Designing an antibody against a metal ABC transporter ATPase

The target is a metal ABC transporter ATPase from Paraburkholderia phenazinium, possibly a single domain of it.

Target sequence: MGIHMQITYVGFAGSAQIESAAAVQFVRLERFGHAIAGCHLAIEALRERPALLARVSAASADAIGGMFGPRLLFDARLDLIARDGDLVPVEHCMHADPNVAVRTAFDKAERQLECGAVGARH

Starting antibody Fv, numbered sequentially along each chain: VH: QVQLQESGPGLVKPSETLSLTCAVSGYSISNYLQWGWIRQPPGKGLEWIGSIDLNGSTNYNPSLKSRVTISVDTSKNQFSLKLSSVTAADTAVYYCAGRPLDDEGTVNWGQGTLVTVSS VL: QSVLTQPPSVSAAPGQKVTISCSGSSSNIEFRLVSWYQQLPGTAPKLLIYDNNKRASGIPDRFSGSKSGTSATLGITGLQTGDEADYYCGTVDSNGHDVFGGGTKLEIK

Computed backbone of the complex, before any changes:
């Protein structure tokens, strides 16, 4: 059974590089085609707010950004589409490098599928 | 009115350590998120040297390797740069800079001081 | 050899417009916020544009910024002789390092 992926970008125009990286990661899910029909990947660009983080908790270097301005963070959300039609969210991840955010989202999805957290009941 | 002023020797001999202090008036540097230094060789472009943040984490330009030390003294409202083992290539105008916690896209720049490395 | 590439110079007549390009990569401009600085002779750089396209306080609207892919552009319309300066783009890269373009000298002729 084939599976397919849709990608949505929020807050930026997207990138051929991100499309390619997501396609590479998506191959990892093909072996679960008995359980899922595909996935929906949403990637949102968010401006860092390091001043608030610094005041309430120890901020990482990634959260503070550069001297001459904050970084963008990329929130990668992955929803698995079960064969029965249910949408099953994967714990999303945020990172300053969108390729890392995407790879981590697929790491979590694969782990979730291996544990049987998503399955076709029909 | 925030003012940053660099001070230190204007002439440094090769192989010695370049040492500069940034004195700040009109603003408490304990309210900066980051403290940093930029330089500009005469007739050339801007080069970021490095920064230290409020958690004490440093981030230095790899081309300067481990020659850079940035330190902060909030009790004196000052921060400093040391650049070791200087050569003629380190001749530049040196700027200090502070990034306020209320990050509206602003950075407070110093006025700049020329440091010449020469025998 | 700056990480960000700018033309070394541009020129235009008073009242005209000019654009200054800043070319980078996916490790900097594409996925980061870009700033632009004006440096008048003998002075420290002054922030013009931050967050790709927002004007700093006190900067007239004839200065504008934009970003597309791995490139950013500073636009200046209604050129005045006082605009003759060096212009730098800057951003933070994926390693948290601040990077600047090589600078562009604007000549008003």
């Amino acid at each position: 059974m084939g599976i397919h992926m849709q990608i949505t970008y929020v807050g930026f125009a997207g990138s051929a590089q991100i499309e390619s990286a997501a396609a590479v990661q998506f191959v990892r899910l093909e072996r679960f085609g008995h359980a899922i029909a595909g996935c929906h990947l949403a990637i949102e660009a968010l401006r860092e707010r390091p001043a608030l983080l610094a005041r309430v908790s120890a901020a990482s270097a990634d959260a503070i950004g550069g001297m001459f301005g904050p970084r963008l963070l990329f929130d990668a959300r992955l929803d698995l589409i079960a064969r029965d039609g249910d949408l099953v969210p994967v714990e999303h991840c945020m990172h300053a490098d969108p390729n890392v955010a995407v790879r981590t989202a697929f790491d979590k999805a694969e782990r979730q599928l291996e544990c049987g957290a998503v399955g076709a009941r029909h | 009115q925030v003012q940053l002023q660099e001070s230190g020797p204007g002439l440094v001999k090769p192989s010695e350590t370049l040492s500069l202090t940034c004195a700040v008036s009109g603003y408490s540097i304990s309210n900066y998120l980051q403290w940093g230094w930029i330089r500009q060789p005469p007739g050339k472009g801007l080069e970021w040297i490095g920064s230290i943040d409020l958690n004490g984490s440093t981030n230095y330009n790899p081309s300067l390797k481990s020659r850079v030390t940035i330190s902060v003294d909030t009790s004196k409202n000052q921060f400093s740069l040391k650049l070791s083992s200087v050569t003629a290539a380190d001749t530049a105008v040196y700027y200090c800079a502070g990034r306020p916690l209320d990050d509206e896209g602003t950075v407070n720049w110093g006025q700049g001081t020329l440091v010449t490395v020469s025998s | 050899q700056s990480v960000l590439t700018q033309p070394p110079s541009v020129s235009a007549a008073p009242g005209q417009k000019v654009t200054i390009s800043c070319s980078g990569s996916s490790s900097n401009i594409e996925f980061r916020l870009v700033s632009w600085y004006q440096q008048l002779p003998g002075t420290a750089p002054k922030l013009l544009i931050y967050d790709n396209n927002k004007r700093a306080s006190g900067i007239p609207d004839r200065f504008s910024g934009s970003k597309s892919g791995t490139s950013a552009t500073l636009g200046i319309t209604g050129l005045q002789t006082g605009d003759e300066a060096d212009y730098y783009c800057g951003t933070v890269d994926s390693n948290g390092h601040d990077v600047f373009g090589g600078g562009t000298k604007l000549e008003i002729k």

All structures and binding effects here are computed, and none has been tested experimentally.

Is changing light-chain leucine 33 to tyrosine, in CDR-L1, likely to hurt the interaction?

Prediction: Yes, it likely hurts it. Leu33 rests against target Pro70 and Leu72, whereas the variant cannot be placed reliably on the target. A large ring with a polar tip may fit this nonpolar patch poorly. Leucine stays.

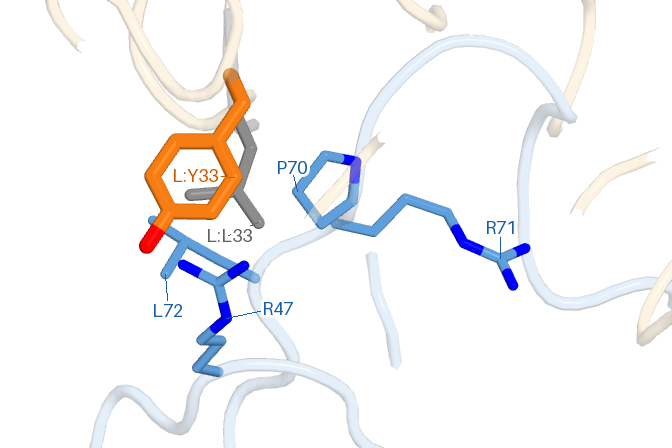
Light-chain leucine 33 to tyrosine near target Pro70 and Leu72, with the old side chain gray, the new orange and target residues blue. The close-ups each come from a single predicted structure, whose polar contacts are dashed; the discussion ignores those that don't recur across predictions.

Would changing heavy-chain leucine 33 to alanine, in CDR-H1, give us a better binder?

Prediction: No, an equivalent one. Leucine touches Pro50 in a target helix, while alanine makes no lasting contact. That small hydrophobic contact apparently contributes little. We keep the starting design.

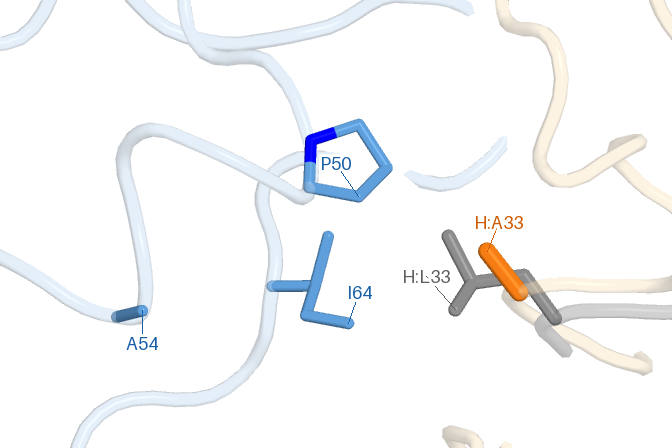
Heavy-chain leucine 33 to alanine near target Pro50 and Ala54.

Does changing light-chain phenylalanine 31 to serine, in CDR-L1, weaken the interaction?

Prediction: Yes, it weakens it greatly. Phe31 nestles among target Ser15, Ile18, Phe74 and Pro98, and with serine no convincing binding position emerges. A small polar group cannot cover this mostly hydrophobic surface, which suggests the ring is an anchor. Phenylalanine stays.

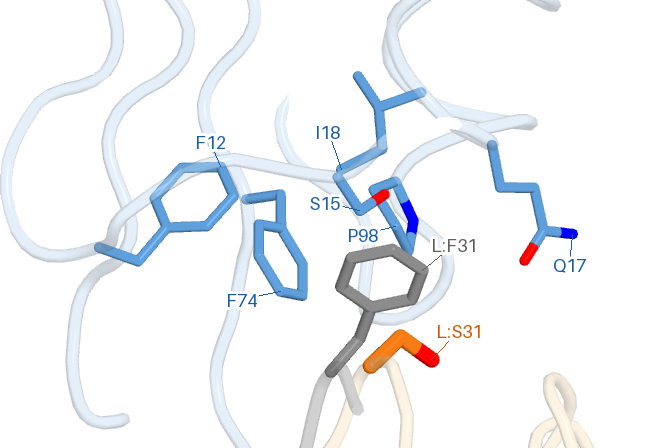
Light-chain phenylalanine 31 to serine near target Ile18, Phe74 and Pro98.

Suppose we skip the variant changing heavy-chain glycine 36 to histidine and light-chain serine 35 to phenylalanine, each in its chain's first CDR. Would we miss a better binder?

Prediction: No, it binds about the same. The original residues only graze target Met67 and Phe68, respectively. Histidine now presses against target Gly66 and Met67, and phenylalanine against Phe68. However, heavy-chain Gln34, Ile38 and Arg99 trade packing partners, so the added bulk may simply redistribute contact. Neither substitution is kept.

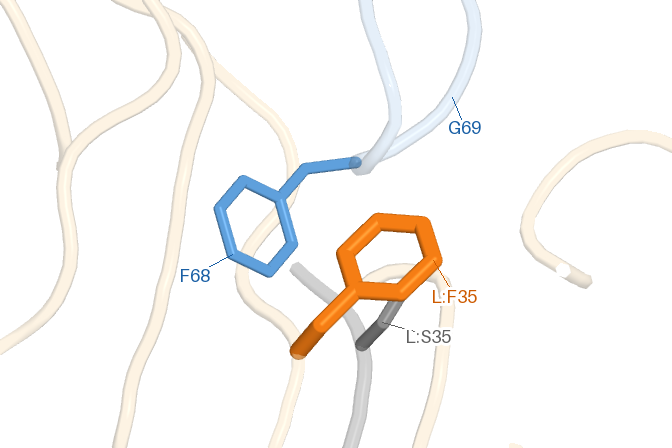
Light-chain serine 35 to phenylalanine near target Phe68 and Gly69.

Is it true that changing heavy-chain leucine 33 to alanine together with heavy-chain aspartate 103 to arginine, in CDR-H3, gives poorer binding than the best design so far?

Prediction: Yes, binding is poorer. Leu33 touches target Pro50 and Asp103 brushes target Arg47 and Pro50, but the variant's placement is uncertain. Since the alanine alone is neutral, suspicion falls on the arginine, whose positive charge may be repelled by target Arg47. Both are discarded.

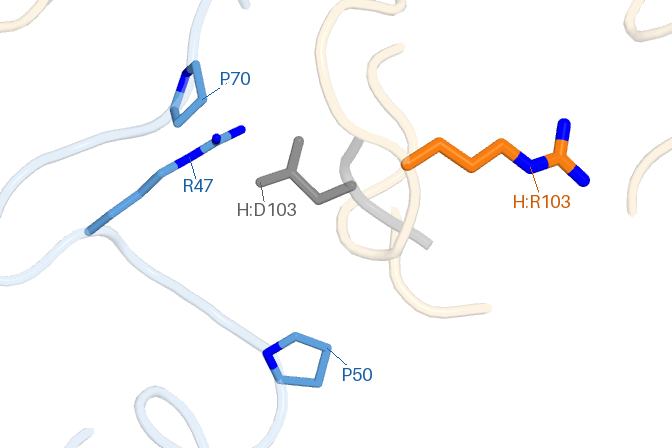
Heavy-chain aspartate 103 to arginine near target Arg47 and Pro50.

Do we gain or lose affinity by changing heavy-chain tryptophan 35 to methionine, in CDR-H1, and heavy-chain arginine 99 to threonine, in CDR-H3?

Prediction: We lose affinity. Trp35 scarcely meets target Met67, while Arg99 lies against it and hydrogen-bonds to the target's Gly66 backbone. The variant settles into no dependable arrangement. Threonine may be too short to reach, or losing tryptophan may unsettle the antibody's core; we cannot separate the two. Neither is kept.

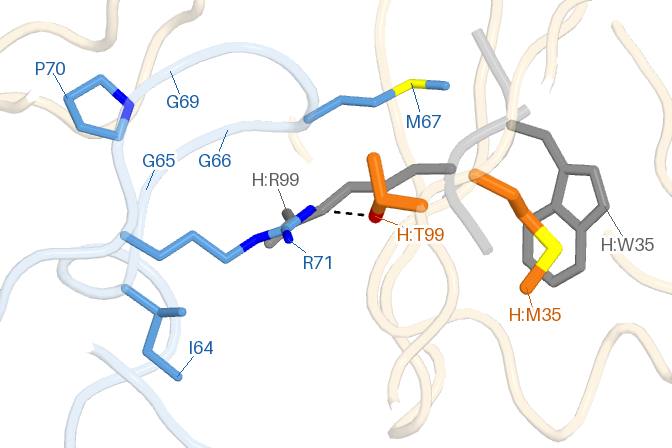
Heavy-chain arginine 99 to threonine and tryptophan 35 to methionine near target Gly66 and Met67.

Are we likely to hurt the interaction by changing heavy-chain aspartate 53 to serine, in CDR-H2, and heavy-chain arginine 99 to lysine?

Prediction: No, it should help a great deal. Serine touches target Ile64 as aspartate does, and lysine preserves arginine's bond to target Gly66 and contact with Met67. Light-chain Val92 additionally reaches target Gly69. Such similar contacts hardly explain the gain. Removing a charge beside hydrophobic Ile64 might help, as might a slimmer side chain at 99, but neither is tested alone. This becomes the best design so far, and we build on it.

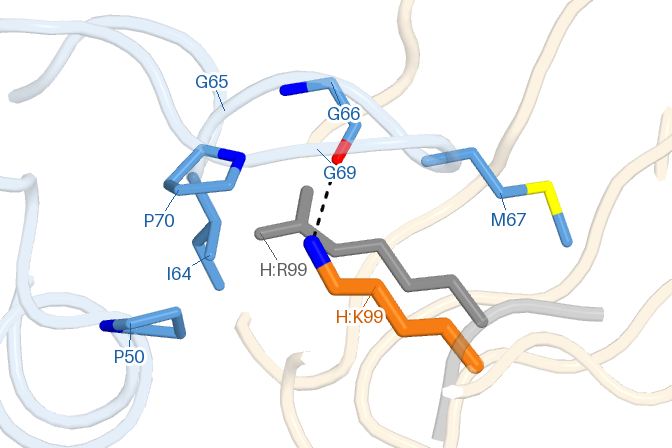
Heavy-chain arginine 99 to lysine near target Gly66 and Met67.

Would changing light-chain glycine 96 to asparagine, in CDR-L3, give us a better binder?

Prediction: No, a worse one. Glycine skims target Gly65, Gly66 and Arg71, whereas asparagine hydrogen-bonds to the target's Ile64 backbone. The new bond does not explain a decline; perhaps glycine's flexibility suits this loop. Glycine stays.

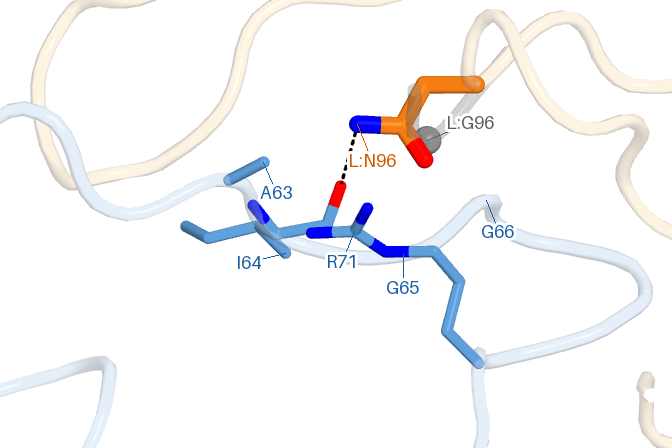
Light-chain glycine 96 to asparagine near target Ile64, Gly65 and Gly66.

Does changing light-chain arginine 32 to glutamine, in CDR-L1, weaken the interaction?

Prediction: No, the interaction tightens. In the best design so far, Arg32 makes only glancing contact with target Leu72. Glutamine lies against that strand residue and hydrogen-bonds to the backbones of target Leu72 and Ala96. A neutral amide can both donate and accept such bonds, and may sit more comfortably near target Arg71. Elsewhere, heavy-chain Ser57 and light-chain Gly96 gain bonds to the backbones of target Asp62 and Gly66, respectively, and heavy-chain Ser51 replaces heavy-chain Ala97 against target Met67. We carry glutamine forward.

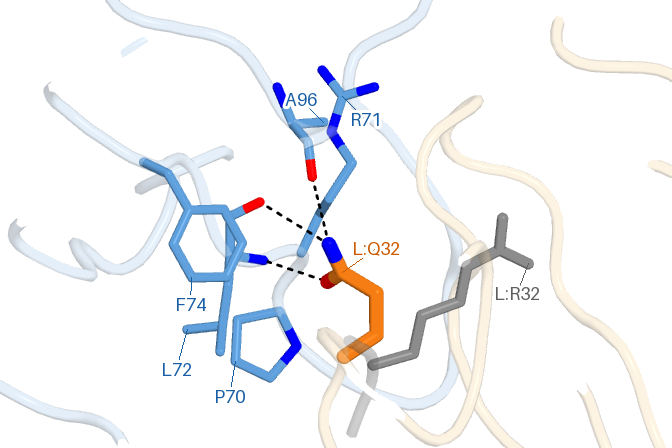
Light-chain arginine 32 to glutamine near target Leu72 and Ala96.

If we pass over changing light-chain glycine 96 to tyrosine, do we miss a better binder?

Prediction: No, binding declines. Tyrosine gives up glycine's backbone bond to target Gly66 and instead hydrogen-bonds to target Glu48, Arg71 and the Asp62 backbone. Meanwhile heavy-chain Ser51, Asn55 and Ser57 lose their packing against target Met67, Ala58 and Ala61. The new bonds may come at the price of shifting the target's loop. We retain glycine.

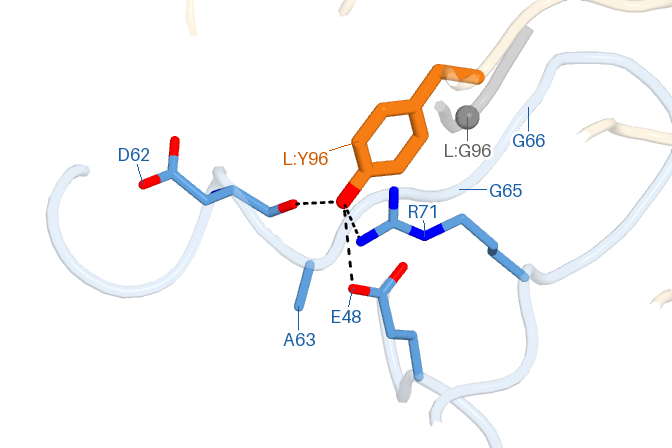
Light-chain glycine 96 to tyrosine near target Glu48, Asp62 and Arg71.

Is it true that changing heavy-chain threonine 58 to methionine, in CDR-H2, and light-chain glycine 96 to aspartate gives poorer binding?

Prediction: Yes, it does. Neither residue at 58 holds on to the target. Aspartate trades the bond to target Gly66 for a salt bridge with target Arg71, and the same heavy-chain packing disappears as with tyrosine. That resemblance points toward position 96, without proving it. Both are discarded.

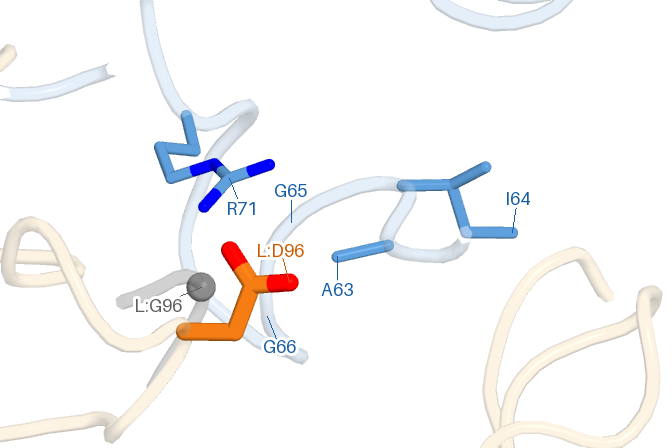
Light-chain glycine 96 to aspartate near target Gly65 and Arg71.

Do we gain or lose affinity by changing heavy-chain threonine 58 to tyrosine and light-chain serine 35 to glutamine?

Prediction: Neither; affinity is about unchanged. Position 58 still has no stable target contact, and glutamine, like serine, only brushes target Phe68. Light-chain Tyr37 gains a bond to the Phe68 backbone while light-chain Gly96 loses its bond to target Gly66, so gains and losses may cancel. We keep neither.

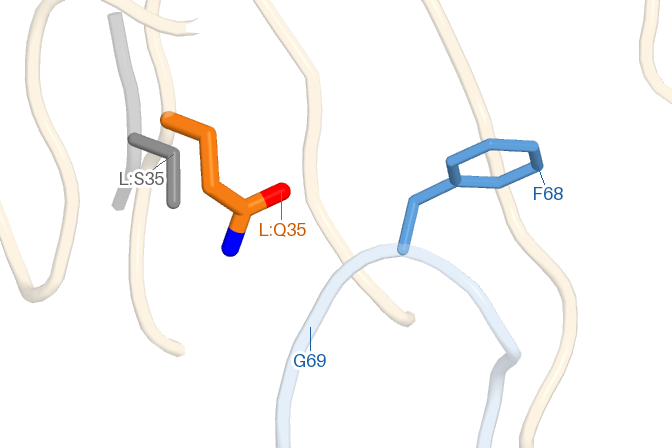
Light-chain serine 35 to glutamine near target Phe68 and Gly69.

Is changing light-chain serine 94 to tryptophan and light-chain glycine 96 to glutamine, both in CDR-L3, likely to hurt the interaction?

Prediction: No, it probably stays the same. Tryptophan preserves serine's backbone bond to target Arg71 and contact with target Ala96, adding target Asp97. Glutamine exchanges the bond to target Gly66 for packing against Gly65 and Arg71, and some CDR-H2 contacts fall away. Tryptophan might offset a cost at 96, but neither substitution is tested alone. Neither is adopted.

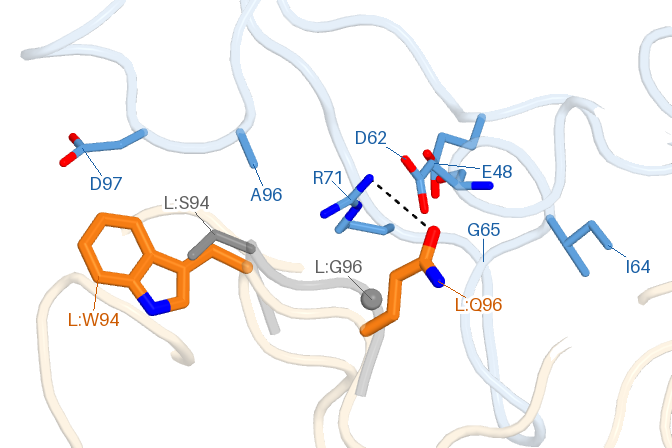
Light-chain glycine 96 to glutamine and serine 94 to tryptophan near target Gly65, Arg71 and Asp97.

Would changing heavy-chain serine 53 to isoleucine and light-chain glycine 96 to glutamine give us a better binder?

Prediction: No, a worse one. Isoleucine touches target Ile64, as serine does. Glutamine bonds to the backbones of target Ala61 and Gly65 in place of glycine's bond to Gly66, while heavy-chain Ser51 and Asn55 lose packing. Extra bulk at either position could be responsible. Both are discarded.

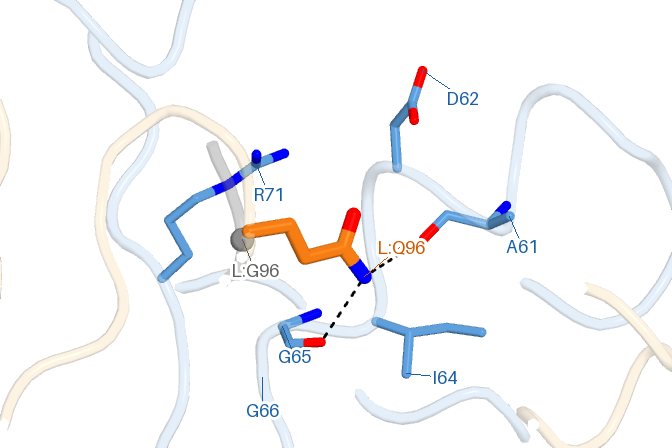
Light-chain glycine 96 to glutamine near target Ala61, Gly65 and Arg71.

The best design overall combines heavy-chain aspartate 53 to serine, heavy-chain arginine 99 to lysine and light-chain arginine 32 to glutamine. It is predicted to bind far better than the start, with a confidently modeled interface.

Final sequence: VH: QVQLQESGPGLVKPSETLSLTCAVSGYSISNYLQWGWIRQPPGKGLEWIGSISLNGSTNYNPSLKSRVTISVDTSKNQFSLKLSSVTAADTAVYYCAGKPLDDEGTVNWGQGTLVTVSS VL: QSVLTQPPSVSAAPGQKVTISCSGSSSNIEFQLVSWYQQLPGTAPKLLIYDNNKRASGIPDRFSGSKSGTSATLGITGLQTGDEADYYCGTVDSNGHDVFGGGTKLEIK

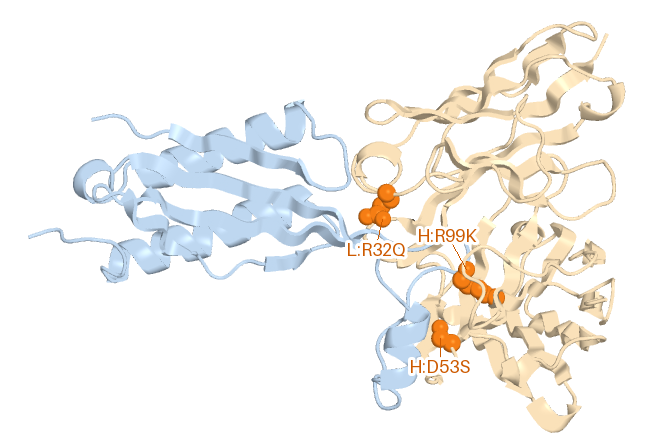
The final complex, with the target pale blue, the binder pale orange and side chains that differ from the start as orange spheres.

So what does this target want? The predictions favor a hydrophobic cradle for its loop residues Met67 and Phe68, supplied by heavy-chain Ile38, Val107 and Trp109 and light-chain Phe100. Polar groups from heavy-chain Gln34 and Lys99 and light-chain Asp98 satisfy that loop's backbone, and light-chain Asp51 pairs with target Arg47. Of these binder positions, only 99 is varied, and the favored pairing is long, positive lysine there with small, neutral serine at heavy-chain 53.

On the light chain, the predictions favor an aromatic ring at 31 against target Ile18, Phe74 and Pro98, a neutral amide at 32 for the backbones of target Leu72 and Ala96, and leucine over tyrosine at 33. They argue against shrinking light-chain Phe31 and, more tentatively, against a positive charge at heavy-chain 103. They also favor leaving light-chain Gly96 alone: every replacement makes new contacts, yet no variant carrying one is predicted to bind better.